Researcher: A loop glutamate sits at this site, between an aromatic ring and an arginine of our antibody Fv. The target is a cupin-superfamily mannose-6-phosphate isomerase from Actinomycetes.

The target sequence: MKPFVLDRPDGRDDGEDWTENYEELPGAANVSIILESTTKAGVGPRLHQHPYAETFIIRRGSATFTVGEDQIEAHAGQVLVVPASTPHKFSTGESGYEAVHIHANPRFVTEWLE

The starting Fv: VH: QVQLQESGPGLVKPSETLSLTCTVSGFSIGKAFLHWVRQAPGKGLEWLGVILLKGITKYNTPFTSRLTISVDTSKNQFSLKLSSVTAADTAVYYCARMGTLRPQHWGQGTLVTVSS VL: EIVLTQSPDFQSVTPKEKVTITCRASQSVLEALHWYQQKPDQSPKLLIKHANQLESGIPSRFSGSGSGTDFTLTINSLEAEDAATYYCQQIFPFTQTFGQGTKLEIK

The two are predicted to dock like this:
Amino acid sequence: MKPFVLDRPDGRDDGEDWTENYEELPGAANVSIILESTTKAGVGPRLHQHPYAETFIIRRGSATFTVGEDQIEAHAGQVLVVPASTPHKFSTGESGYEAVHIHANPRFVTEWLE
Amino acid sequence: QVQLQESGPGLVKPSETLSLTCTVSGFSIGKAFLHWVRQAPGKGLEWLGVILLKGITKYNTPFTSRLTISVDTSKNQFSLKLSSVTAADTAVYYCARMGTLRPQHWGQGTLVTVSS
Amino acid sequence: EIVLTQSPDFQSVTPKEKVTITCRASQSVLEALHWYQQKPDQSPKLLIKHANQLESGIPSRFSGSGSGTDFTLTINSLEAEDAATYYCQQIFPFTQTFGQGTKLEIK
Repeated sequence: MKPFVLDRPDGRDDGEDWTENYEELPGAANVSIILESTTKAGVGPRLHQHPYAETFIIRRGSATFTVGEDQIEAHAGQVLVVPASTPHKFSTGESGYEAVHIHANPRFVTEWLE
Repeated sequence: QVQLQESGPGLVKPSETLSLTCTVSGFSIGKAFLHWVRQAPGKGLEWLGVILLKGITKYNTPFTSRLTISVDTSKNQFSLKLSSVTAADTAVYYCARMGTLRPQHWGQGTLVTVSS
Repeated sequence: EIVLTQSPDFQSVTPKEKVTITCRASQSVLEALHWYQQKPDQSPKLLIKHANQLESGIPSRFSGSGSGTDFTLTINSLEAEDAATYYCQQIFPFTQTFGQGTKLEIK
């Protein structure tokens, strides 16, 4: 069996907001992935949860996370793990936010709480 | 130490509103997800609802028209109102902090009887 | 709404026996299922979270298994203090439901 190579979109300008979603990855990878970048402050999803853990690898900028009953400031160079069935949301910082979000499931499964 | 305690009238007449208060200590109620669960005598547990951040509530479907959960953060209390009660609403009522990131805490429960 | 059906409803058991209780969900809940113990006149106590994770302070004779729609709570060597009613609970979706309960009594 050959390795699987997926090409990412190209042609993005610096500072452009973008999102890339990867579900049902080949080879039984058993994860799904969001890659995103924004320069906007104060944006992010409403409160939600997943029946699996989600890992956030912060590449640039910062965000304020609500994880369960706690608030956590996260910034570039950190890895944040939200356990399964834990309500969470985030709001991007003044310099925006770029991160990899890894869902511990082949597809995104999301329940919106707000 | 964390404690939750239910209080309210033990007897409510049919068609009236059941009102209960949960007084909490050992944590600030303003950021906690607080649940109500009931259990009719001899029966199983029934989840009623929860209050989330910013006063957002989620109610079990059969109760959406009758149930109100609210919070008073200055008193570290949250409350349950269930309108238009019948004998079927006779139960022990529990308040609980039921997350998985922290140990759970349940009140001791209070019996409410709906009877003429 | 997700319906959780436990089996059996009632079981009379002898100390030191292995006891198995099942919970079946009407649709997949992945691993989002908890198990509770409730003794008479007491509040429920969490035993197992996320299908198979033992809660702190719970004896190791308790274990959980399963995912999707079929779940099992096992007590590997029953003690007299384990006489209680046991409930499964689905925690995803967020509107929660409990199974109808399984009552264990000592013979």

How are variants compared?

Modeller: Every structure and outcome here is computed, and none is measured. Each trial is compared with the reference, the best design so far. Numbering runs sequentially along each chain.

Researcher: The first trial pairs heavy-chain F33A and T100S. Phe33, in CDR-H1, lies against target Gly68, Glu69 and Pro87, with a backbone hydrogen bond to Glu69. Thr100, in CDR-H3, grazes target Thr86. What happens?

Modeller: Computed binding goes down sharply, and no reliable placement of the Fv emerges. Removing the ring plausibly costs a broad contact, but the two mutations cannot be judged separately.

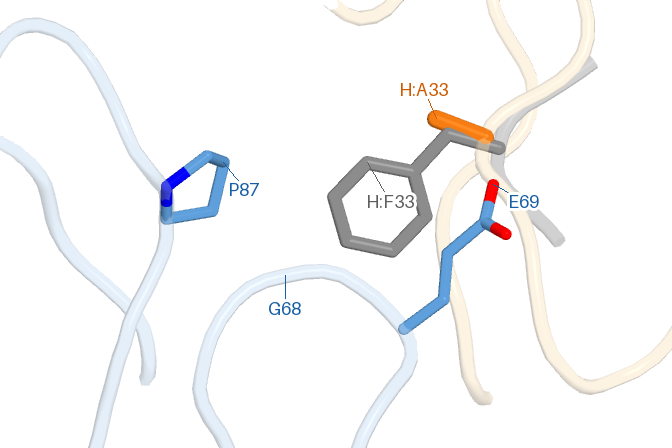
Heavy-chain F33A laid onto the reference pose, with the old side chain gray, the new one orange, and target Gly68, Glu69 and Pro87 blue. Here and below, any dashes link polar atoms that lie close in one sampled model; the description keeps to bonds found in a majority of the models.

Researcher: What about heavy-chain T100P alone, at that threonine beside target Thr86?

Modeller: It is superior by the score and becomes the reference. Proline rests against target Gly68, Thr86 and Pro87, although light-chain His50 loses target Ala84 and light-chain Phe94 loses target Gln49. The compact ring probably fits these loops while stiffening CDR-H3.

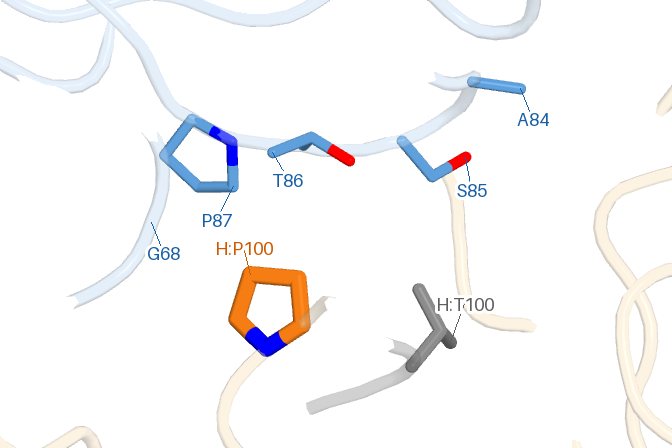
Heavy-chain T100P beside target Gly68, Thr86 and Pro87.

Researcher: Heavy-chain P100S puts a small polar residue where proline meets those three target residues. How does it compare?

Modeller: It is expected to hurt. Serine touches and hydrogen-bonds to target Thr86, and both light-chain contacts return, but it misses target Gly68 and Pro87. The hydrogen bond apparently cannot replace the ring's fit.

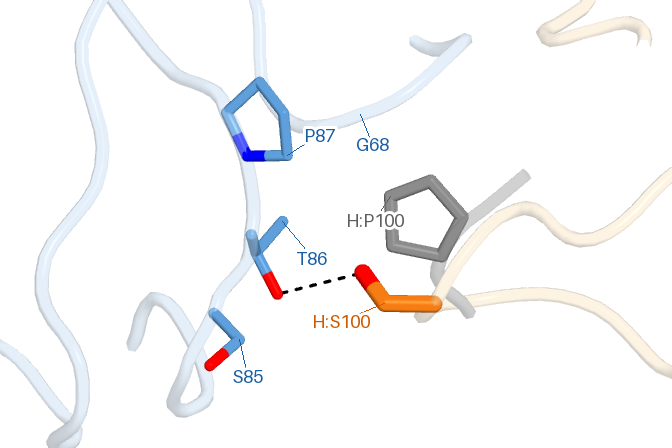
Heavy-chain P100S with target Gly68, Thr86 and Pro87.

Researcher: And heavy-chain P100V, keeping that same contact point nonpolar?

Modeller: Computed binding goes down, so proline stays. Valine leans on target Pro83 instead. Taken with threonine and serine, this suggests that proline's shape or backbone restraint matters more than hydrophobicity alone.

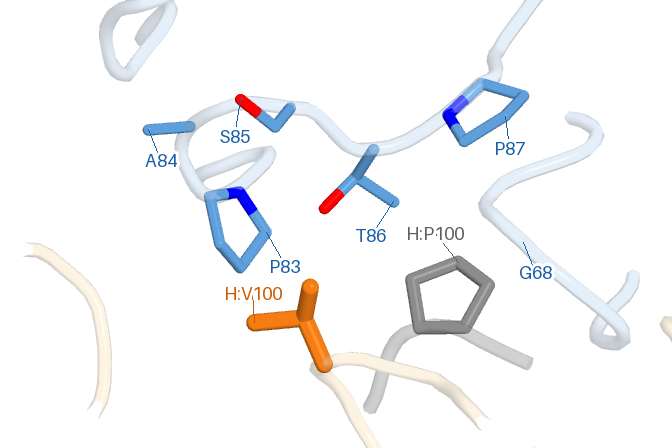
Heavy-chain P100V near target Gly68, Pro83, Thr86 and Pro87.

Researcher: Heavy-chain Arg97, in CDR-H3, forms a salt bridge with target Glu69. What does R97N do?

Modeller: That variant is far inferior by the score. Asparagine finds no lasting contact and the Fv shifts, with heavy-chain Phe33 leaving target Gly68 and Glu69 for target Leu113. The salt bridge seems to hold the antibody in register.

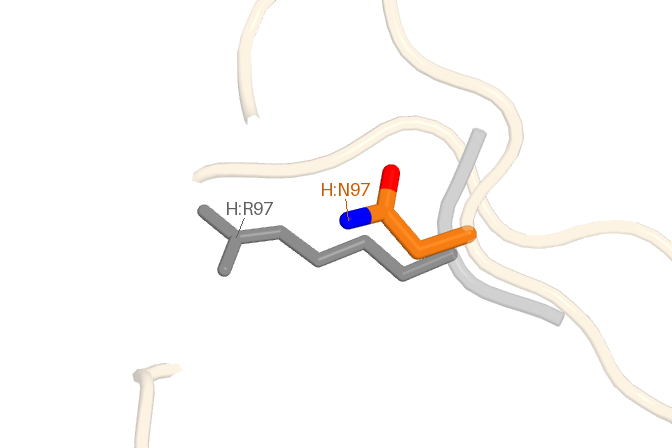
Heavy-chain R97N, with the old binder laid onto the new pose and no target residue close enough to draw.

Researcher: Next come heavy-chain A32V and light-chain F92Y together. The alanine, in CDR-H1, just brushes target Glu69. The phenylalanine, in CDR-L3, covers target Gln49, His50, Pro51, Val109 and Glu111.

Modeller: The pair is expected to hurt. Valine still only skims target Glu69. Tyrosine adds a hydrogen bond to the backbone of target Glu111 but loses target Val109. Burying its hydroxyl may cost more than the bond repays, though either mutation could be responsible.

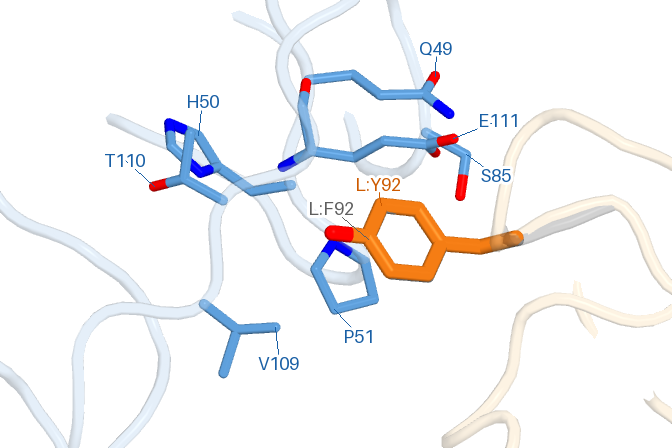
Light-chain F92Y among target Gln49, His50, Pro51, Val109 and Glu111.

Researcher: Suppose that alanine near target Glu69 changes through heavy-chain A32I, alongside heavy-chain L53I. Leu53, in CDR-H2, contacts target Leu47 and Thr66.

Modeller: Computed binding goes down. Heavy-chain Ile32 now presses against target Glu69, while heavy-chain Ile53 keeps target Leu47 but gives up Thr66. The cause could be that lost contact, or a nonpolar group crowding a charge.

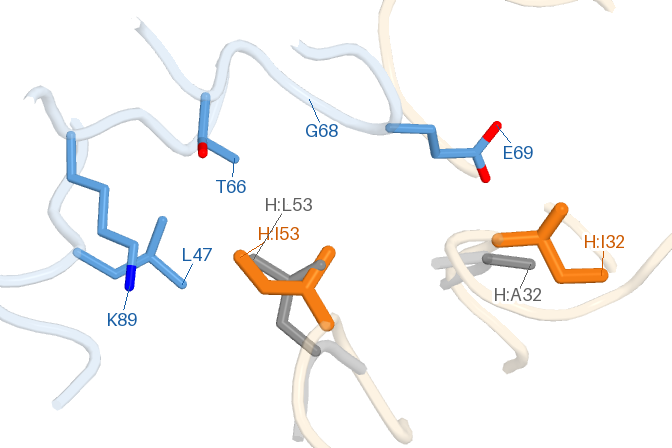
Heavy-chain L53I and A32I with target Leu47, Thr66 and Glu69.

Researcher: Another trial combines heavy-chain L53I with light-chain I91M. Ile91, in CDR-L3, sits against target Ser85. What is the result?

Modeller: By the score, it is greatly inferior. Heavy-chain Ile53 again misses target Thr66, and the methionine trades target Ser85 for a backbone hydrogen bond to target Gln49. The larger drop casts suspicion on the flexible methionine, but neither mutation appears alone.

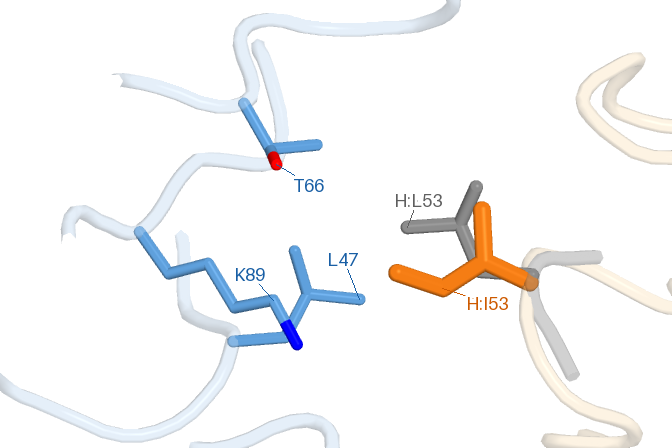
Heavy-chain L53I near target Leu47, Thr66 and Lys89.

Researcher: Heavy-chain Lys58, in CDR-H2, lies along target Leu113 and hydrogen-bonds to its backbone. How does K58V fare?

Modeller: It is expected to hurt badly, and the complex has no dependable predicted arrangement. Valine lacks both the reach and the amino group of lysine, so it probably supplies neither interaction.

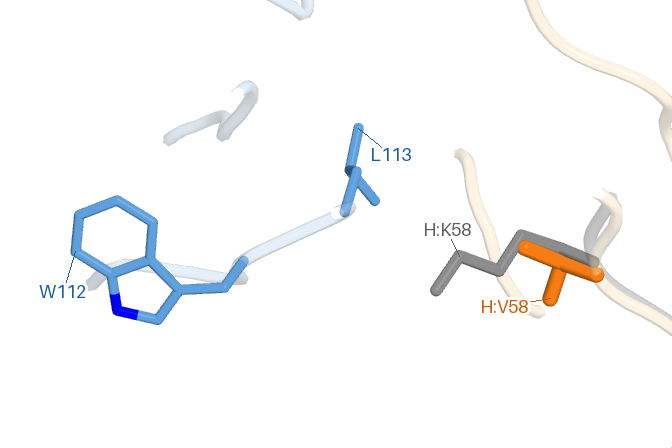
Heavy-chain K58V laid onto the reference pose beside target Trp112 and Leu113.

Researcher: Light-chain Ala32, in CDR-L1, makes only glancing contact with target Ser85. What follows from A32N?

Modeller: Computed binding goes up, and this becomes the reference. Asparagine hydrogen-bonds to target Ser85 and the backbone of target Pro51, although heavy-chain Lys58 loses its hydrogen bond. The small amide seems just long enough to bridge two target loops.

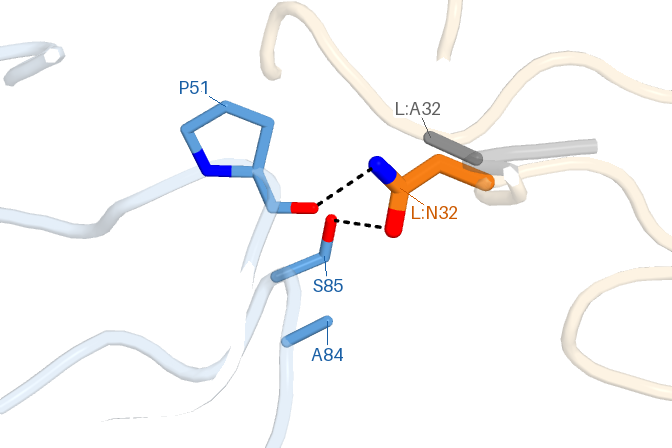
Light-chain A32N with target Pro51, Ala84 and Ser85.

Researcher: Heavy-chain R97K replaces the arginine paired with target Glu69 and keeps the positive charge. What is predicted?

Modeller: Computed binding goes down steeply, with no trustworthy pose to inspect. Charge alone appears insufficient. Arginine's longer reach and flat, multi-donor guanidinium group may be what suits this carboxylate.

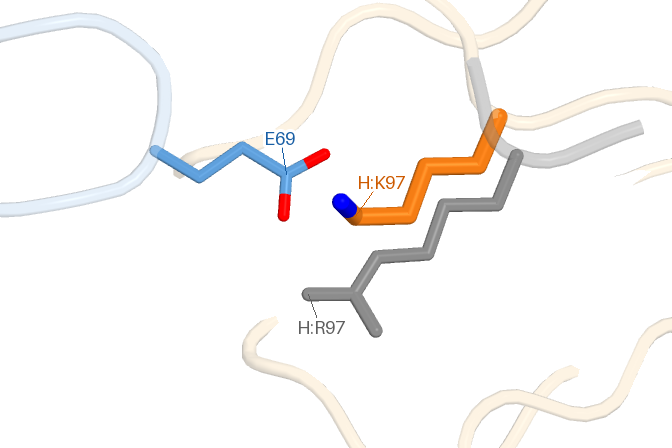
Heavy-chain R97K laid onto the reference pose near target Glu69.

Researcher: And reversing the charge at that salt bridge, with heavy-chain R97E?

Modeller: It is also far inferior by the score, and its placement is uncertain. Glutamate would presumably repel target Glu69. All three replacements point to a need for both arginine's charge and its geometry.

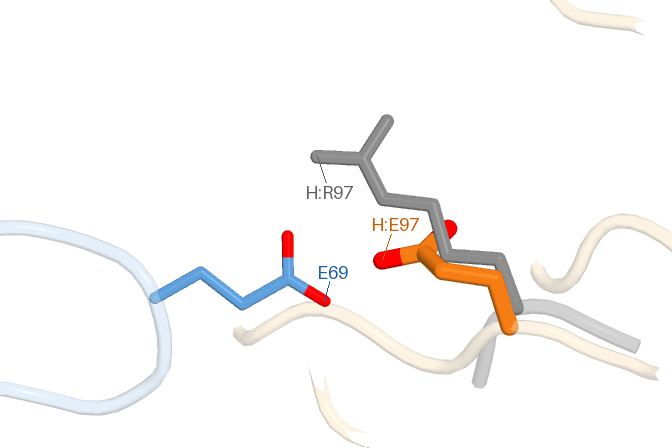
Heavy-chain R97E laid onto the reference pose near target Glu69.

Researcher: Heavy-chain Met98, in CDR-H3, has no persistent contact with the target. What about M98F?

Modeller: It is expected to hurt a great deal. Phenylalanine makes no lasting contact either, and heavy-chain Leu101 loses target Thr86. The contacts hardly explain so large a drop, though the rigid ring might disturb the loop from within.

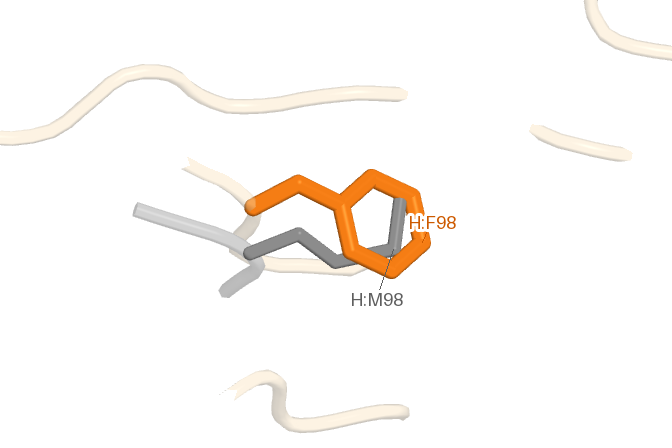
Heavy-chain M98F, with the old binder laid onto the new pose and no target residue near enough to show.

Researcher: Light-chain F94T changes a CDR-L3 residue that touches target Leu113 and makes a backbone hydrogen bond to target Glu111. Where does it rank?

Modeller: Computed binding is essentially unchanged, and the reference keeps phenylalanine. Threonine retains the backbone bond and adds hydrogen bonds to target Gln49 and Glu111, while losing target Leu113. The polar gains seem to balance the lost packing.

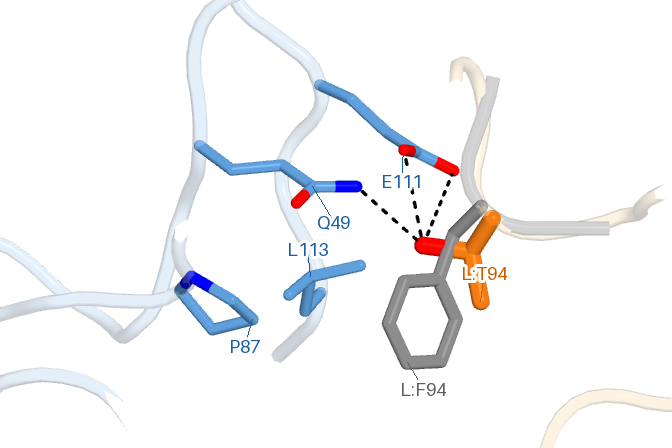
Light-chain F94T among target Gln49, Glu111 and Leu113.

Researcher: Now take light-chain L30F with light-chain T95P. Leu30, in CDR-L1, meets target Pro51, while Thr95, in CDR-L3, has no regular target partner.

Modeller: Together they are expected to help, and both enter the reference. The new phenylalanine stays on target Pro51, and the new proline has no regular partner either. Heavy-chain Lys58 regains its hydrogen bond, and light-chain Phe94 settles against target Glu111. An aromatic face often suits a proline ring, and T95P may steady CDR-L3, but the credit belongs to the pair.

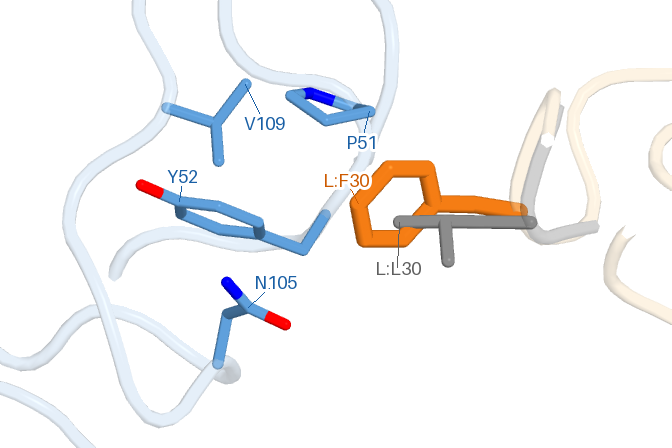
Light-chain L30F near target Pro51, Tyr52, Asn105 and Val109.

Researcher: Light-chain Asn32 now touches target Pro51 and hydrogen-bonds to its backbone and to target Ser85. What does N32F give?

Modeller: A variant that is much inferior by the score. The ring contacts target Pro51, Ala84 and Ser85, but both hydrogen bonds vanish and light-chain Ile91 loses target Ser85. This spot seems to reward polar pairing over bulk.

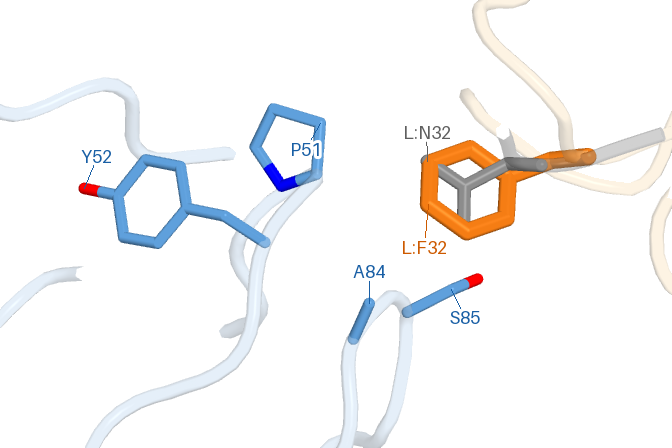
Light-chain N32F beside target Pro51, Ala84 and Ser85.

Researcher: Which design is best overall?

Modeller: The one carrying heavy-chain T100P and light-chain L30F, A32N and T95P. Its computed binding is far above that of the starting Fv, and its interface is predicted with confidence.

Its sequence: VH: QVQLQESGPGLVKPSETLSLTCTVSGFSIGKAFLHWVRQAPGKGLEWLGVILLKGITKYNTPFTSRLTISVDTSKNQFSLKLSSVTAADTAVYYCARMGPLRPQHWGQGTLVTVSS VL: EIVLTQSPDFQSVTPKEKVTITCRASQSVFENLHWYQQKPDQSPKLLIKHANQLESGIPSRFSGSGSGTDFTLTINSLEAEDAATYYCQQIFPFPQTFGQGTKLEIK

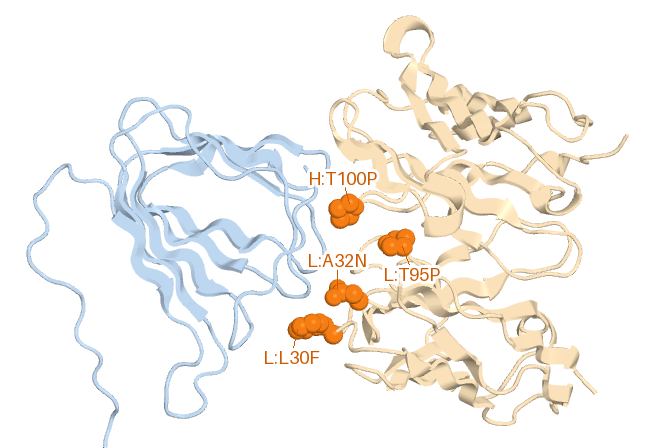
The whole final complex, with the target pale blue, the binder pale orange, and side chains that differ from the start as orange spheres.

Researcher: What does this target want from a binder?

Modeller: The predictions favor arginines facing its acidic pair: heavy-chain Arg97 at target Glu69, and heavy-chain Arg102 at target Glu69 and Asp70. Nearby, heavy-chain Phe33 and Leu53 supply nonpolar cover, and heavy-chain Pro100 offers a compact ring to target Thr86. Heavy-chain Lys58 provides a long donor for the backbone of target Leu113.

Around target Pro51, they favor the aromatic faces of light-chain Phe30 and Phe92, with light-chain Asn32 bridging to target Ser85 and light-chain Ile91 alongside. Of those four, only the asparagine is assessed alone. Light-chain position 94 accepts either phenylalanine or threonine.

They argue against replacing heavy-chain Arg97, even with lysine, shortening heavy-chain Lys58 to valine, or putting phenylalanine at heavy-chain position 98 or light-chain position 32. An added hydrogen bond or a larger side chain should be weighed against the contacts it displaces.